Substitutions in a minibinder against a limpet CARD protein

The target is a CARD domain-containing protein from Patella caerulea, possibly one domain of it: MPCVKGRLPDEQYNKIQSNYTELVADIKYDPMGLARSLFKYHVFDDDDLEKIKREERHDEGCKSDAAAKLLDILLNCGSLAYDNFIKALDDNKYYNALFRLEPGFKRGDKDSKTSNGPFNTPLGRGTVS

The starting binder has 86 residues: MSEKDRKIFLALKRIFEETGDADKVADGMYEYQVVSDAVYEALYEYFVNKLKNDPNNKKLIKFIKKFLKHLGSKYADKLFKELKKL

This is the structural model for those sequences.
């Protein structure tokens, strides 16, 4: 499955960079679980997973280097990477990180406001622009 | 600790006591939009105390290992250190 590389849009890039140290600390207890979710969403490819796995070592309690590698790769995974990163944080229940990036995040609100609406439900109805 | 934070902590504690499931306690943290350091600290203190009172409880140890990722690094690191003493 193809993975489209490219820097995140500036606003999303800056959100991650300005919270980088805190995000590493938030996700360091299971960076591979998060990376596998990003693979499921076609954000990461097999090479990306292998790079992150290689940063894991015998430090069983915290995998800060793997978490940092995950974020470094994510910043260059294309314009869809950020929204899928938010989904992956929710899937893995990293609510500290999720609320840091998206204060007041609610699944229902995101679903009602996302791109699925124009193509799925309100075709011809919801695009009264 | 605020009354709001106390209520949130007690709700999460109840979920733990009823289910023993780290994912369900984390779901509660989403439901209550937990961002308060006081709630995280209360959870940490609660689980450290349970671990010290029952250090051979394999179910509790398994829960705590799964729950570390939900506590944030400050309290997760502290709780992990208590686990390593076992």
């Amino acid at each position: 499955m193809p993975c489209v590389k490219g820097r995140l849009p500036d606003e999303q890039y800056n959100k991650i960079q300005s919270n980088y140290t805190e995000l590493v600390a938030d996700i360091k207890y299971d960076p591979m679980g998060l990376a596998r979710s990003l693979f499921k969403y076609h954000v990461f490819d097999d090479d990306d997973l292998e790079k992150i796995k290689r940063e894991e070592r015998h430090d069983e309690g915290c995998k800060s280097d793997a978490a940092a590698k995950l974020l470094d790769i994510l910043l260059n995974c294309g314009s869809l990477a950020y929204d899928n990163f938010i989904k992956a944080l929710d899937d893995n229940k990293y609510y500290n990180a999720l609320f840091r990036l998206e204060p007041g995040f609610k699944r229902g609100d995101k679903d009602s406001k996302t791109s699925n609406g124009p193509f799925n439900t309100p075709l011809g109805r919801g695009t009264v622009s | 600790m605020s009354e709001k934070d106390r209520k949130i902590f007690l709700a999460l504690k109840r979920i733990f006591e009823e289910t023993g499931d780290a994912d369900k306690v984390a779901d509660g943290m989403y439901e209550y939009q937990v961002v308060s350091d006081a709630v995280y600290e209360a959870l940490y203190e609660y689980f450290v105390n349970k671990l010290k009172n029952d250090p051979n409880n394999k179910k509790l140890i398994k829960f705590i290992k799964k729950f570390l990722k939900h506590l944030g690094s400050k309290y997760a690191d502290k709780l992990f250190k208590e686990l390593k003493k076992l």

The target site comprises helical residues Ala25, Asp26, Lys28, Asn92, Tyr95, Asn96 and Phe99, with loop residues Tyr29, Asp30, Lys93, Tyr94 and Gly104 to Arg107. The binder meets it mainly through helices 2, 4 and 5 and nearby loops. All structures and outcomes here are predicted by computer, and none is measured. Each step alters the template, meaning the best design so far, and is compared with it.

1. Q: Binder Gly72, in the loop after helix 4, only grazes target Asn96. What does Gly72→Ala do?

A: It ranks far lower, with no reliable placement on the target. The loop may need a backbone shape that glycine adopts easily, or may lack room for a methyl group. The starting design remains the template.

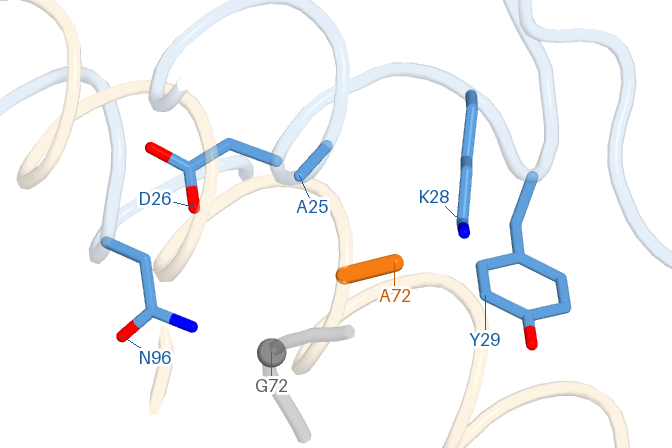
Gly72→Ala laid onto the template's pose near target Ala25, Tyr29 and Asn96, with the old side chain gray, the new one orange and target residues blue. Only one of the repeated predictions is pictured each time, with dashes for its possible hydrogen bonds; the text follows the consensus of the predictions, so the two can differ.

2. Q: On binder helix 2, Tyr30 lies against target Tyr95, Phe99, Phe105 and Arg107 and hydrogen-bonds to the Arg107 backbone. On helix 5, Phe80 touches target Gly61. How does Tyr30→Ile/Phe80→His fare?

A: The pair comes out behind in the prediction and is dropped. Its docking is uncertain. Isoleucine lacks tyrosine's flat ring and hydroxyl, which could matter in this aromatic patch, but the two substitutions cannot be judged separately.

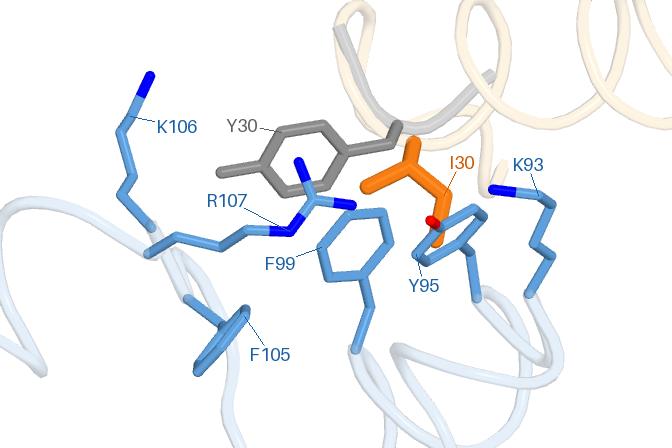
Tyr30→Ile laid onto the template's pose, with target Tyr95, Phe99, Phe105 and Arg107.

3. Q: Binder Lys69, on helix 4, forms a salt bridge with target Asp30, hydrogen-bonds to the backbone of target Asn92 and rests on target Tyr94. What follows from Lys69→Trp?

A: This variant ranks far lower and is discarded, with no trustworthy binding arrangement. Tryptophan is bulky and uncharged, so it probably suits a spot beside an acid much less than a slender, positive lysine does.

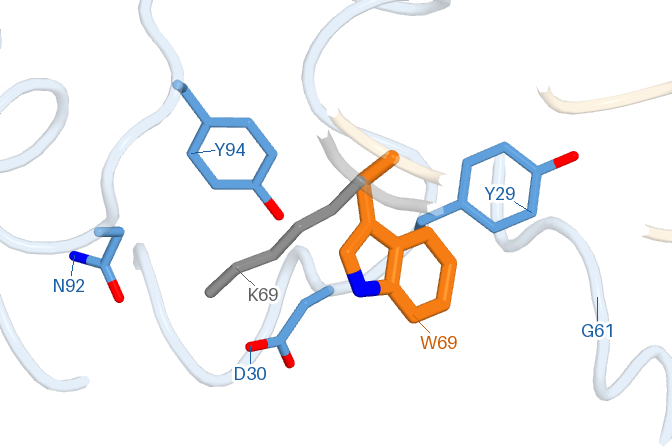
Lys69→Trp laid onto the template's pose, with target Asp30, Asn92 and Tyr94.

4. Q: Binder Ala76, on helix 5, sits against target Tyr29. How does Ala76→Lys compare?

A: It comes out far behind, and the template stands. The prediction settles on no dependable complex. Alanine likely lets the helix lie close to the tyrosine ring, whereas a long, charged side chain may hold it away.

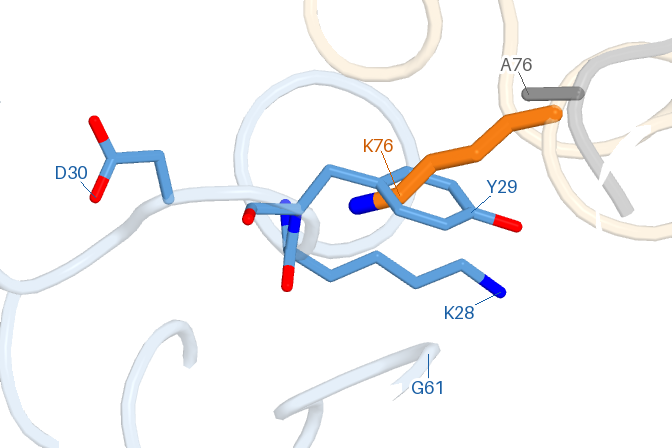
Ala76→Lys laid onto the template's pose, with target Lys28, Tyr29 and Asp30.

5. Q: Binder Tyr40, on helix 3, leans on target Asn96 and hydrogen-bonds to it. What is the effect of Tyr40→Asn?

A: The design ranks higher and becomes the template. Asn40 has no persistent target contact at this stage, and a backbone hydrogen bond between binder Asp77 and target Tyr29 is also lost. The contacts do not explain the gain, though the large ring may have been an awkward fit.

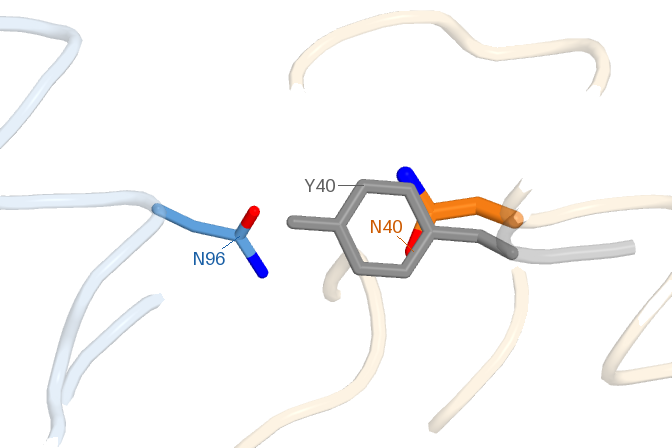
Tyr40→Asn, with target Asn96.

6. Q: With Asn40 in place, binder loop residue Gly72 still only brushes target Asn96. How does Gly72→Ala fare in this setting?

A: Again it ranks far lower, cannot be docked with confidence and is dropped. The same result on two templates suggests that the loop itself needs glycine. A residue can matter a great deal while making little contact.

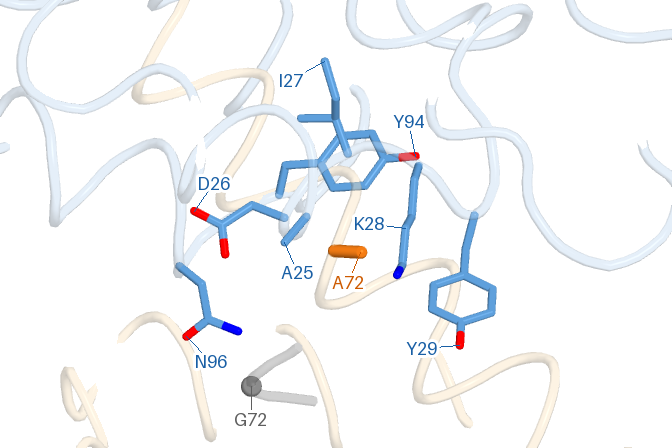
Gly72→Ala laid onto the Asn40 template's pose, with target Ala25, Asp26, Tyr29 and Asn96.

7. Q: In this template, binder Phe80 on helix 5 touches target Tyr29 and Gly61. What happens with Phe80→Asp?

A: The variant comes out behind and is not kept. Asp80 makes no lasting contact with the target. In this arrangement, a short, charged side chain apparently cannot replace the packing that the ring provides.

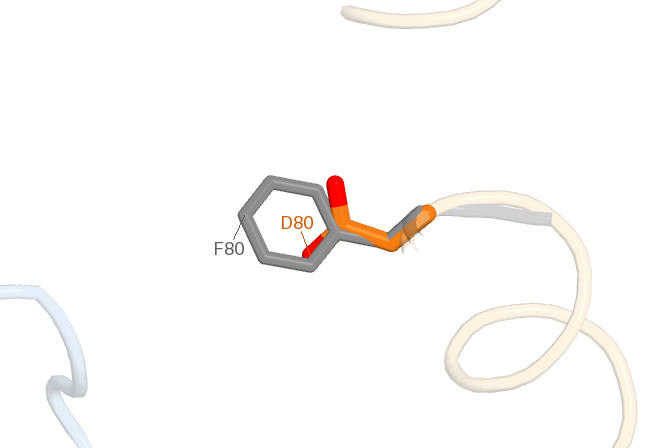
Phe80→Asp, with the old binder laid onto the new pose and no target residue near enough to draw.

8. Q: Binder Gln33, in the loop after helix 2, rests on target Phe99, and binder Leu68, on helix 4, rests on target Tyr29. Where does Gln33→Phe/Leu68→His rank?

A: It ranks far lower, so the template is unchanged. No convincing pose emerges. Phenylalanine removes a polar amide, while histidine puts a polar ring in place of a hydrophobic contact. Either or both could be responsible.

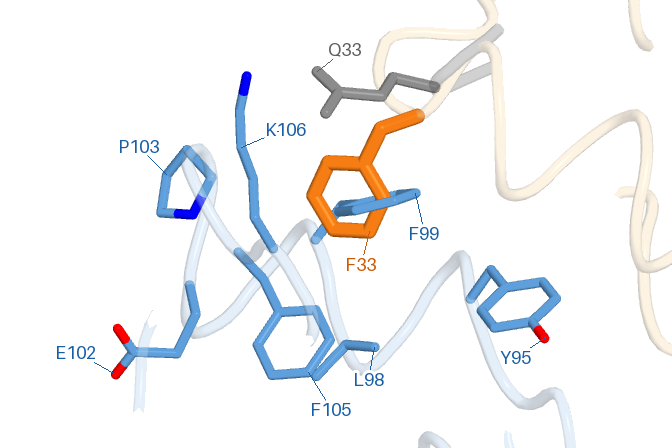
Gln33→Phe laid onto the template's pose, with target Tyr95, Phe99, Phe105 and Lys106.

9. Q: What about Gln33→Leu alone, at the same binder loop position against target Phe99?

A: This also comes out far behind and is set aside, its placement uncertain. Leucine might seem a natural partner for phenylalanine, but the position probably needs a polar tip. In the starting design, Gln33 hydrogen-bonds to the backbone of target Phe105, which neither a leucine nor a phenylalanine side chain can do.

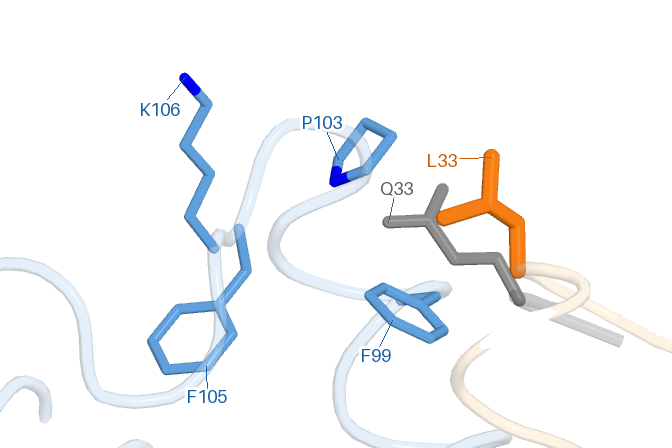
Gln33→Leu, with target Phe99, Pro103, Phe105 and Lys106.

10. Q: Binder Ser73, in the loop between helices 4 and 5, touches target Ala25. What does Ser73→Gly do?

A: It ranks far higher and joins Asn40 in the template. Gly73 forms a backbone-to-backbone hydrogen bond with target Ala25, and binder Gln33 gains a contact with target Gly104. Losing the side chain probably lets the loop turn or approach closely enough for the two backbones to pair.

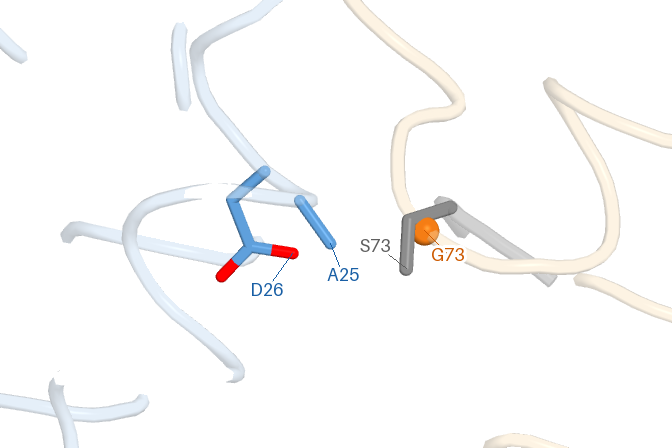
Ser73→Gly, with target Ala25 and Asp26.

11. Q: Binder loop residue Val35 now contacts target Asn96 and Phe99, while binder Phe80 on helix 5 contacts target Tyr29. How does Val35→Thr/Phe80→Asp compare?

A: The pair comes out ahead in the prediction, and both substitutions are carried forward. The binder shifts on the target. Thr35 keeps the Phe99 contact but not the one with Asn96, Asp80 lies against Tyr29, and binder Lys69 loses its hydrogen bond to the target Asn92 backbone.

Threonine retains valine's branched shape while adding a hydroxyl, which may suit a partly exposed loop. Asp80 ranks lower in step 7, but both its partner substitution and the template differ here, so neither residue can be credited alone.

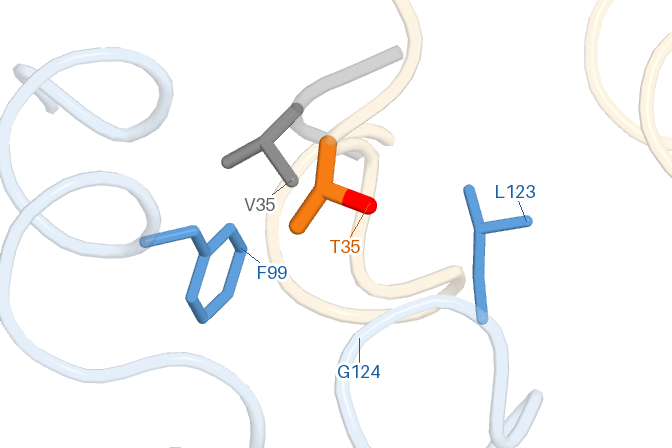
Val35→Thr, with the old binder laid onto the new pose, beside target Phe99, Leu123 and Gly124.

12. Q: Binder Glu31, on helix 2, has no regular contact with the target. What comes of reversing its charge with Glu31→Lys?

A: The ranking is essentially unchanged, and Glu31 stays. Lys31 finds no stable partner either, so charge here seems to matter little.

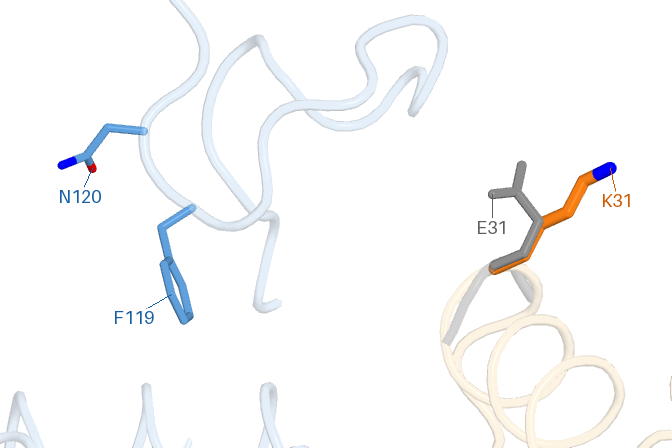
Glu31→Lys, with target Phe119 and Asn120.

13. Q: Binder Tyr30 on helix 2 still lies against target Tyr95, Phe99, Phe105 and Arg107, with a hydrogen bond to the Arg107 backbone. How does Tyr30→Glu fare?

A: It ranks lower and is not adopted. Glu30 keeps the Tyr95 contact and the hydrogen bond, but no longer packs against Phe99, Phe105 or Arg107. Binder Met29 also loses touch with target Tyr95. The hydrogen bond alone appears insufficient, and the ring's broad packing is the likely advantage, consistent with step 2.

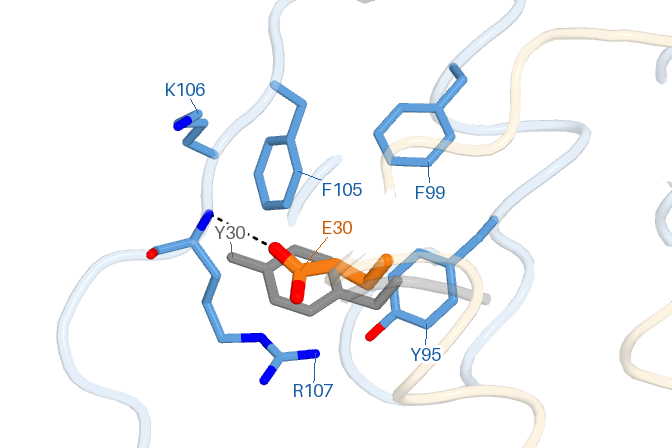
Tyr30→Glu, with target Tyr95, Phe99, Phe105 and Arg107.

14. Q: Binder Asn53, on helix 3, makes no sustained target contact. What is the effect of Asn53→Lys?

A: The two designs come out about level, and the template keeps Asn53. Lys53 does not engage the target either, so the position is probably too remote to matter.

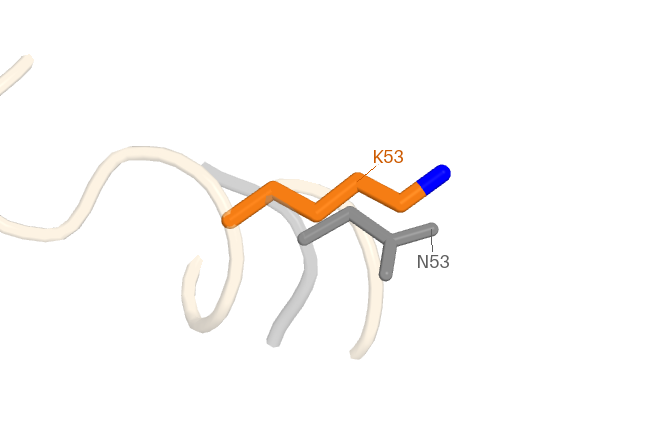
Asn53→Lys, with no target residue near enough to draw.

15. Q: Binder Ser36, in the loop before helix 3, has no consistent target contact. What happens with Ser36→Leu?

A: The variant comes out far behind and is discarded. Leu36 makes no consistent contact either, so the interface offers no explanation. One possibility lies within the binder: serine often caps the start of a helix with its hydroxyl, which leucine cannot do.

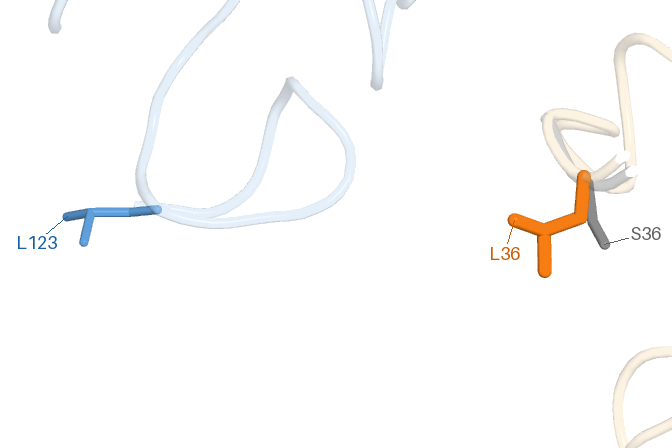
Ser36→Leu, with target Leu123.

16. Q: Binder Glu31 on helix 2 remains without a stable target partner. How does the shorter acid in Glu31→Asp compare?

A: It ranks about the same, and the template is retained. Asp31 also stays unengaged. Together with step 12, this suggests the position tolerates changes in both length and charge.

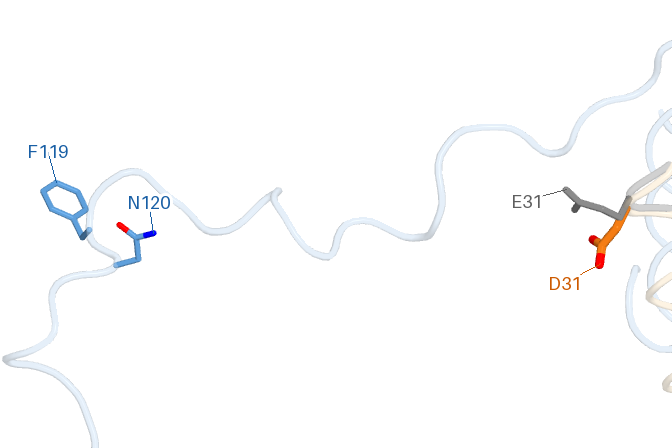
Glu31→Asp, with target Phe119 and Asn120.

The best design overall is the template from step 11, Val35→Thr/Tyr40→Asn/Ser73→Gly/Phe80→Asp, which ranks far higher than the start and has a confidently predicted interface: MSEKDRKIFLALKRIFEETGDADKVADGMYEYQVTSDAVNEALYEYFVNKLKNDPNNKKLIKFIKKFLKHLGGKYADKLDKELKKL

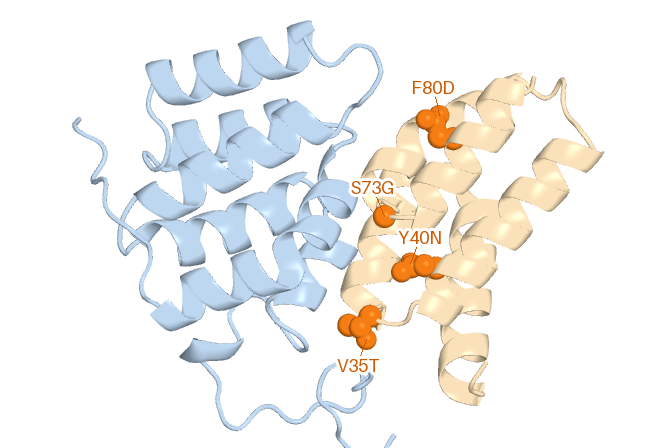
The whole final complex, with the target pale blue, the binder pale orange and side chains that differ from the start as orange spheres.

The predictions favor an aromatic ring with a hydrogen-bonding tip at binder position 30, against target Tyr95, Phe99, Phe105 and Arg107. Beside it, they favor polar Gln33, which reaches the target Phe105 backbone. Binder Lys69 supplies a positive charge for target Asp30. In the final model, binder Asp27 and Asp77 also pair with target Lys93 and Lys28, respectively, and binder His70 hydrogen-bonds to the Lys93 backbone, although these three binder positions are untested.

Near target Ala25 and Tyr29, small residues are favored: glycine at binder positions 72 and 73, and alanine at 76, with binder Leu68 also covering Tyr29. At binder position 40, asparagine is preferred to tyrosine, and in the final model it hydrogen-bonds to target Asn96. Binder Thr35 and Asp80 are supported only as a pair, while positions 31 and 53 tolerate the substitutions tried.

The predictions argue against removing the ring at binder position 30, putting leucine at 33 or 36, replacing the charge at 69 with bulk, or enlarging 72 or 76.